# Mutating a nanobody against the carrier domain of enterobactin synthase component B

The surface covered by this nanobody is a mostly helical face of the carrier domain of enterobactin synthase component B from Shigella flexneri. It presents methionine, phenylalanine and small aliphatic side chains, interspersed with polar and charged ones.

Target sequence: APIPASKAALREVILPLLDESDEPFDDDNLIDYGLDSVRMMALAARWRKVHGDIDFVMLAKNPTIDAWWKLLSREV

Starting nanobody: EVQLVESGGGLVQPGRSLTLSCAASGFTISGNILGWYRQAPGKQRELVAAIVDDRTDYADSVKGRFTISRDNAKNSIYLQMNSLRPEDTALYYCAAFSMRTRLQYWGQGTQVTVSS

All structures and binding effects described here were predicted by computation, and none was measured. Residues are numbered sequentially along each chain, without an antibody numbering scheme, and every mutation belongs to the binder.

At the start, binder I33 in CDR1 lay against target M41 and F56. In CDR2, V52 met target S37, V38 and M41, while D57 formed a salt bridge with target R48. In CDR3, F97 covered target F56, V57 and A60, and framework Y37 hydrogen-bonded to target D55. Each mutant was made from and compared with the current lead, the best design up to that point.

## 1. G31A + Y58F + F97Y

G31A + Y58F + F97Y ranked lower than the starting design. Binder G31 and Y58 had only grazed target S37 and R48, respectively, whereas F97 had occupied a hydrophobic patch. The mutant could not be placed reliably, leaving the cause unknown.

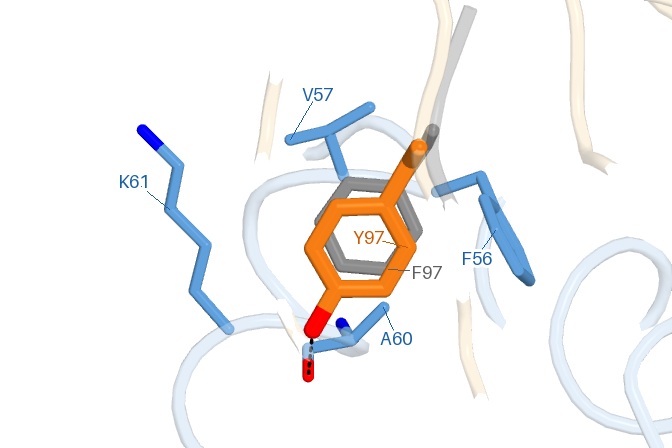
F97Y is shown near target F56, V57 and A60, with the old side chain gray, the new one orange and target residues blue. Each close-up shows one of several predicted models, with close polar atoms joined by dashes; the text follows the consensus of the predictions, so the two can differ.

## 2. I33M + I51R + F97Y

Predicted affinity hardly changed with I33M + I51R + F97Y, so the start remained the current lead. Binder M33 kept isoleucine's partners, and position 51 still only brushed target M41. Binder Y97 preserved the ring's contacts and added a hydrogen bond to the backbone of target A60, without a net gain for the combination.

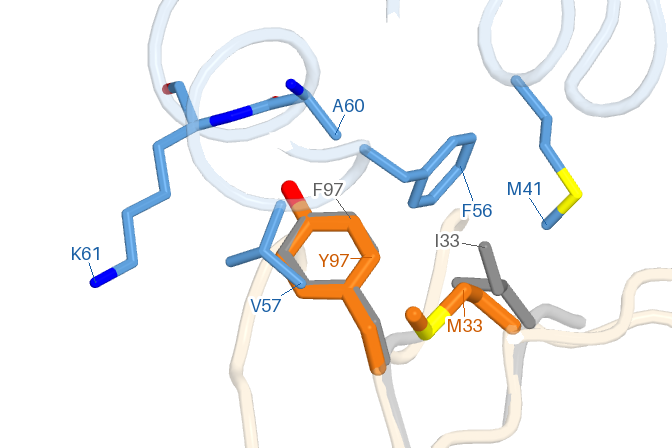
F97Y and I33M appear with target M41, F56, V57 and A60.

## 3. I51V + R102P

The calculation disfavored I51V + R102P. Binder I51 had been marginal to the interface, while R102 in CDR3 had rested against target P63. Proline restricts the backbone and may have disturbed the loop, but there was no dependable model to confirm this.

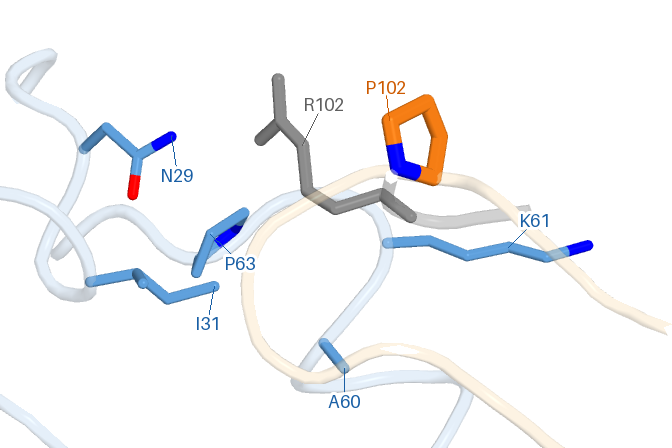
R102P is overlaid on the earlier pose, near target N29, I31 and P63.

## 4. I33L + R102A

I33L + R102A was predicted to bind more weakly. Leucine moved the branch point of a side chain that had faced target M41 and F56, and alanine shortened the one that had reached target P63. With the binding geometry uncertain, either could have been responsible.

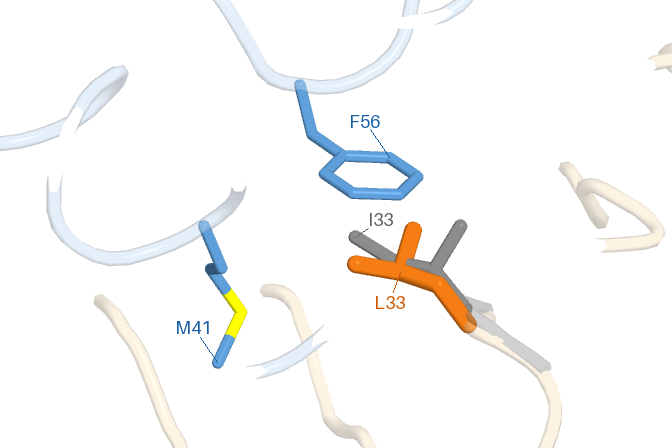
I33L is shown beside target M41 and F56.

## 5. Y58Q + R102Q

Y58Q + R102Q ranked about level with the current lead and was not kept. Binder Q58 made no lasting contact, while Q102 left target P63 to hydrogen-bond with N29 and lie against I31. Elsewhere, the backbone of binder G31 gained a hydrogen bond to target S37, but F97 lost target V57. Gains and losses may have cancelled.

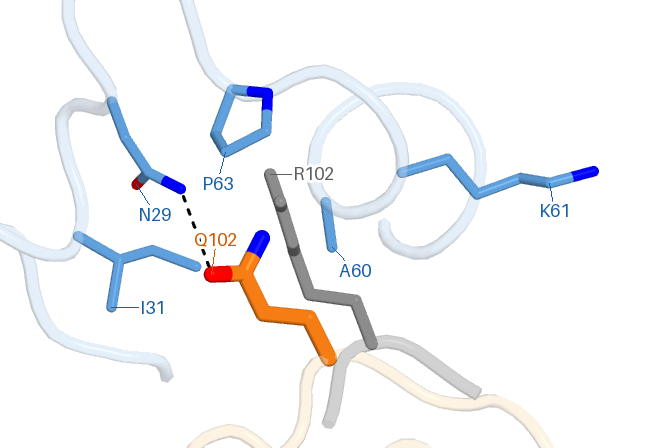
R102Q appears among target N29, I31 and P63.

## 6. I33Y + M99L

Predicted affinity increased with I33Y + M99L, which became the current lead. Binder Y33 retained target M41 and F56 and extended to V57, while L99 kept target S37 and F56 but gave up I31. Binder R55 also gained target M41, and V52 lost target V38. A broad aromatic ring plausibly suited this nonpolar surface, although neither mutation was tested alone.

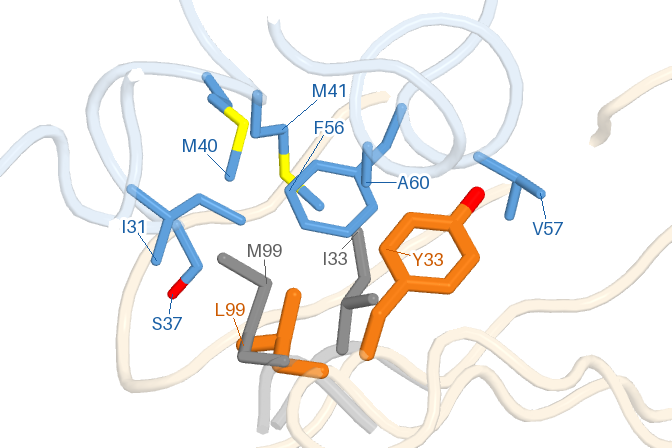
I33Y and M99L are shown with target I31, S37, M41, F56 and V57.

## 7. D53N + F97W

The predicted effect of D53N + F97W was strongly negative. Binder D53 had touched target V38, and F97 had spanned target F56, V57, A60 and K61. Tryptophan may have been too bulky there, but without a reliable complex its effect could not be separated from the lost charge at 53.

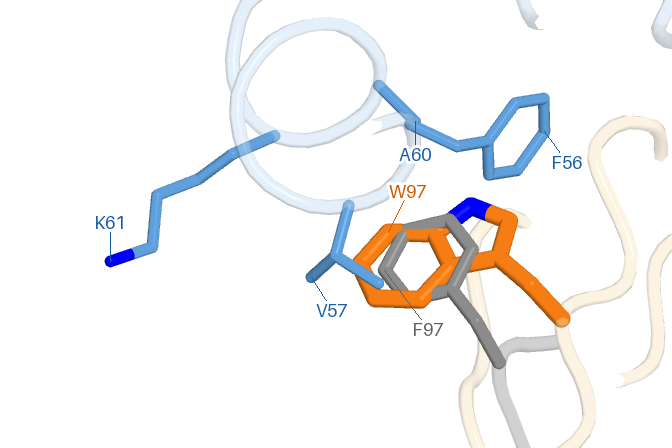
F97W appears beside target F56, V57, A60 and K61.

## 8. Y33I + D57F

Y33I + D57F ranked far lower. It removed the binder's newly acquired ring along with the carboxylate that had paired with target R48. Phenylalanine cannot form that salt bridge, a likely cost, though the mutant's own contacts were unresolved.

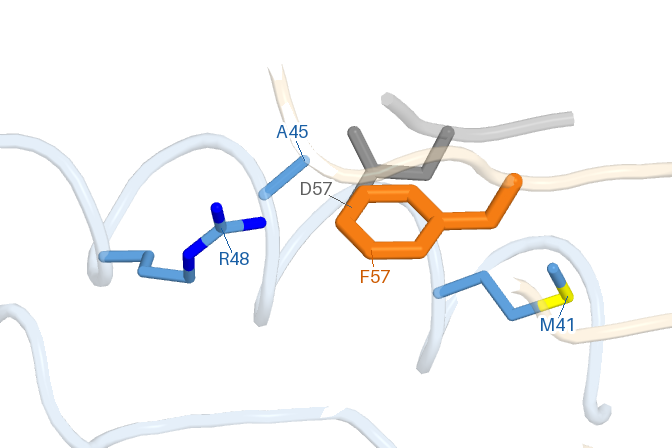
D57F is shown with target M41, A45 and R48.

## 9. Y33K + A50D + R55Y

The calculation strongly disfavored Y33K + A50D + R55Y. Binder positions 33 and 50, both near target M41, became charged, and tyrosine replaced an arginine that had lain along target V38, M41 and A42. Burying charges against nonpolar groups is costly and could explain the result, but no trustworthy arrangement emerged.

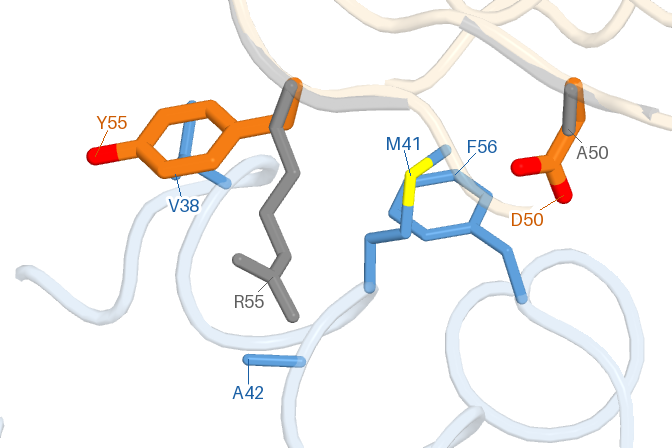
R55Y and A50D are overlaid on the earlier pose, near target V38, M41, A42 and F56.

## 10. A50V + Q104L

Predicted affinity decreased with A50V + Q104L. Binder V50 made fuller contact with target M41, and L104 kept glutamine's contact with target V57. However, binder Y33 and D57 lost target M41, and V52 lost target S37. Extra bulk at 50 may have displaced its neighbors.

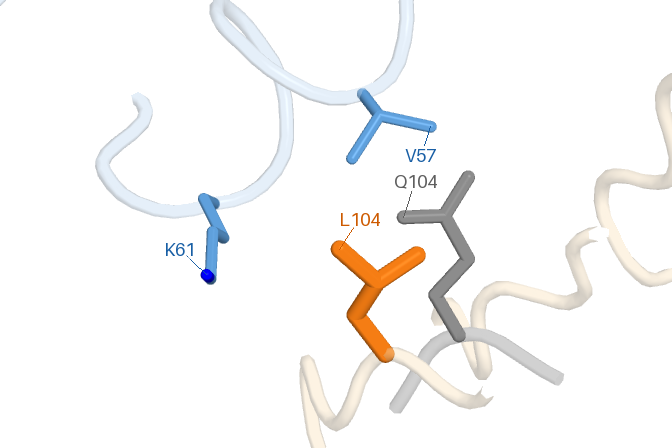
Q104L appears next to target V57 and K61.

## 11. Y33V + D54E

Y33V + D54E had a negative predicted effect. Binder V33 reached only target F56, giving up M41 and V57. Since neither acid at binder position 54 engaged the target consistently, the smaller side chain at 33 was the likelier cause.

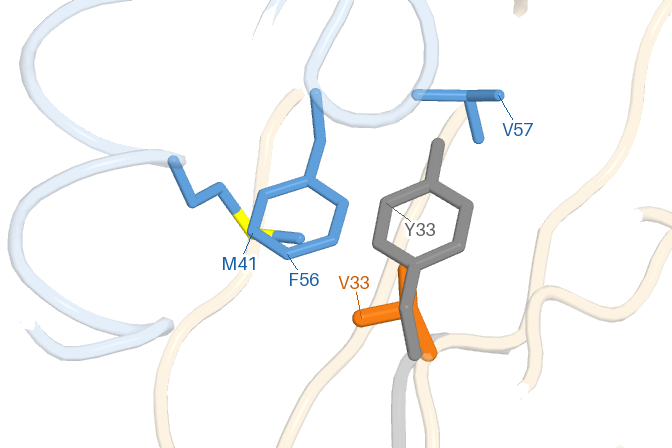
Y33V is shown against target M41, F56 and V57.

## 12. D53E + T56L

D53E + T56L ranked higher and was carried forward. Binder E53 still met target V38, and L56, like threonine, only skimmed target M41. Farther away, binder R102 gained target P63 while L99 lost target S37. These contacts did not clearly explain the improvement.

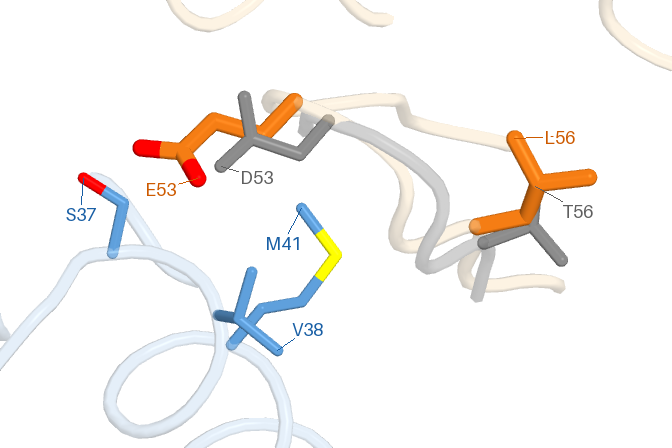
D53E and T56L appear with target S37, V38 and M41.

## 13. R55L + R102K + Q104I

R55L + R102K + Q104I was predicted to bind more tightly and became the current lead. Binder L55 kept target M41 and A42 but released V38, which binder V52 regained. Binder K102 exchanged target K61 and P63 for I31 and a salt bridge with D32, and I104 extended from target V57 to A60 and K61. Binder Y37 lost its hydrogen bond but took over target V57 from Y33 and F97.

The new charge pair and the wider hydrophobic coverage at 104 both made chemical sense, but the credit could not be divided among the mutations.

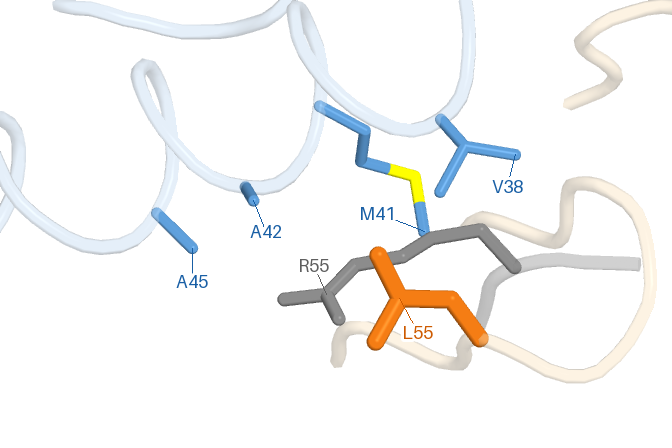
R55L is shown near target V38, M41, A42 and A45.

## 14. V52H + I104M

Predicted affinity decreased sharply with V52H + I104M. Binder H52 hydrogen-bonded to target S37 and reached F56 but left V38, while M104 held only target V57. Binder D57 also lost target M41, and binder K63 approached the like-charged target K49. The new hydrogen bond apparently could not offset a poorer fit.

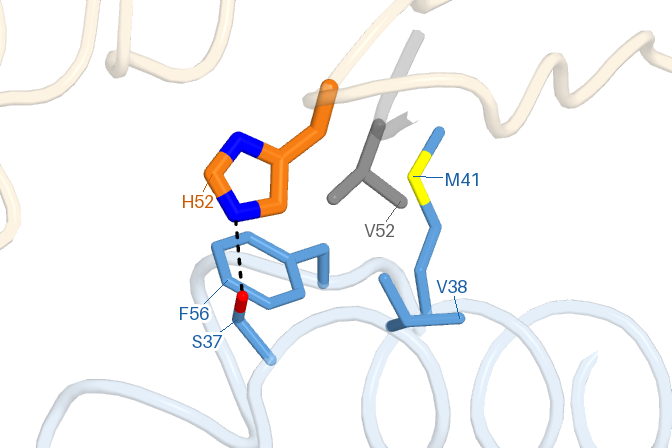
V52H appears among target S37, V38, M41 and F56.

## 15. Y33F + F97Y + I104Y

Y33F + F97Y + I104Y ranked far below the current lead. Binder F33 added target V57, Y97 kept the same partners, and Y104 lost target A60. Such modest contact changes did not account for so large a drop.

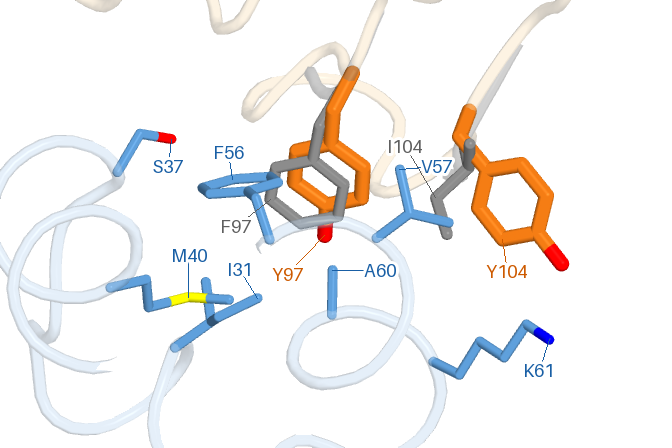
F97Y and I104Y are shown with target I31, F56, V57, A60 and K61.

## 16. F97Y + I104R

Much weaker binding was predicted for F97Y + I104R. Binder R104 formed a salt bridge with target D55 but abandoned A60 and K61, and Y97 traded target I31 for V57. The whole binder shifted, with its D57 leaving target M41. Because F97Y had been tolerated in mutant 2, suspicion fell more on the arginine, though that comparison involved a different background.

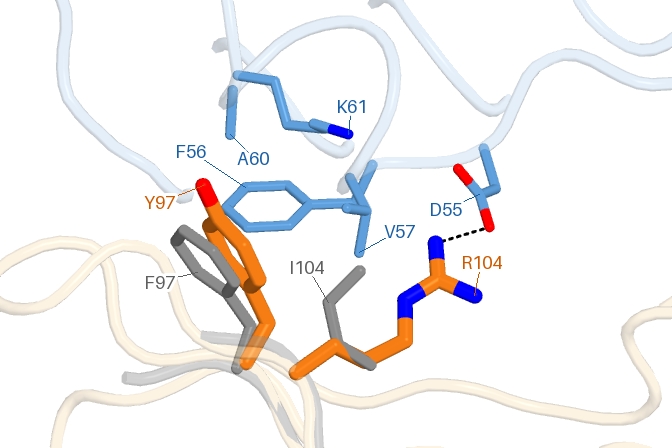
F97Y and I104R appear near target D55, F56, V57, A60 and K61, with the old binder overlaid on the new pose.

## 17. V52L + L56I

V52L + L56I was heavily disfavored by the calculation. Binder L52 reached target F56 in place of V38, while position 56 remained peripheral. Nearby, binder E53 lost target V38 and L55 lost target A42, suggesting that a longer side chain at 52 unsettled CDR2.

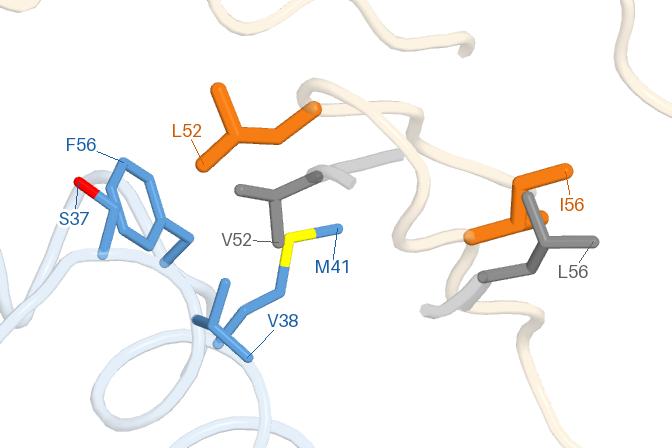
V52L and L56I are shown with target S37, V38, M41 and F56.

## 18. Y33H + V52I

Y33H + V52I had a large negative predicted effect. Both positions kept their partners, although binder L55 lost target A42, so the contacts explained little. Histidine's polarity beside target M41 and F56, or isoleucine's extra carbon, may have mattered.

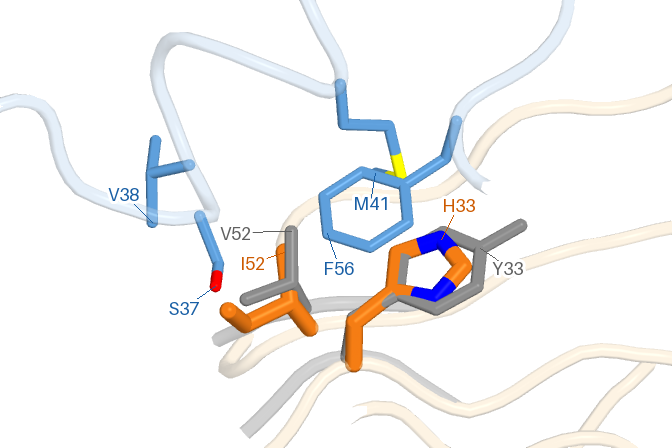
V52I and Y33H appear beside target S37, V38, M41 and F56.

## 19. E53D + L99R

E53D + L99R left predicted affinity essentially unchanged, and the current lead stood. The shorter binder D53 only grazed target V38. Binder R99 lost target I31, kept D36 and hydrogen-bonded to the backbone of L35, suggesting that this target loop could accommodate a polar partner.

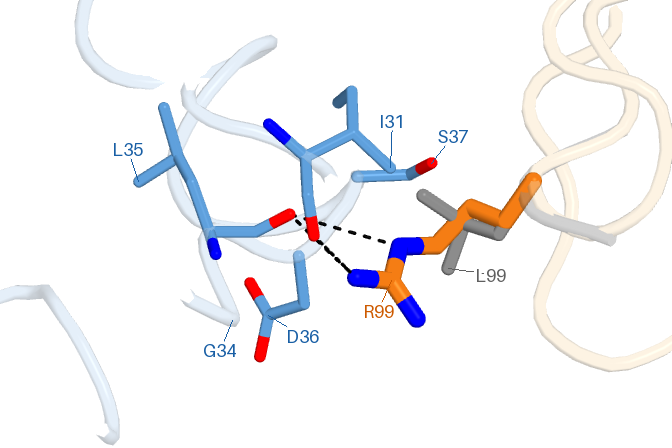
L99R is shown near target I31, L35, D36 and S37.

## What this target wants from a binder

The best design was mutant 13, carrying I33Y + D53E + R55L + T56L + M99L + R102K + Q104I. It ranked far higher than the start, and its interface was predicted with moderate confidence.

Final nanobody: EVQLVESGGGLVQPGRSLTLSCAASGFTISGNYLGWYRQAPGKQRELVAAIVEDLLDYADSVKGRFTISRDNAKNSIYLQMNSLRPEDTALYYCAAFSLRTKLIYWGQGTQVTVSS

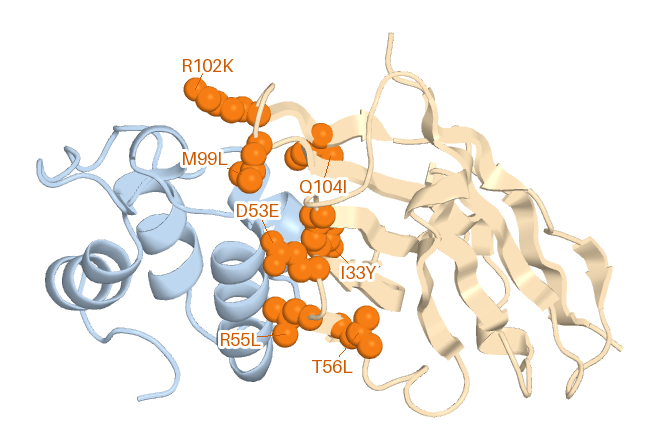
The final complex shows the target in pale blue and the binder in pale orange, with side chains that differ from the start as orange spheres.

The predictions favored close nonpolar coverage of target M41, F56 and V57 and their neighbors. On the binder, this meant tyrosine at 33 over target M41 and F56, a compact valine at 52 against target S37, V38 and M41, and leucine at 55 beside target M41 and A42. In CDR3, phenylalanine at 97 covered target I31, F56 and A60, and isoleucine at 104 spanned target V57, A60 and K61. Framework Y37 and W106 also lay against target V57.

Around that core, the favored design placed complementary charges: binder D57 opposite target R48, and binder K102 opposite target D32. Binder E53 and L56 were favored together for unclear reasons, and position 99 appeared to accept leucine or arginine.

Because mutations always came in groups, the advice for each position is an inference. The predictions argued against enlarging binder V52, putting a small or charged residue at 33, removing the acid at 57, introducing tryptophan at 97 or replacing I104. An added hydrogen bond or salt bridge did not ensure a better rank, so the calculations favored polar pairings that left the hydrophobic fit intact.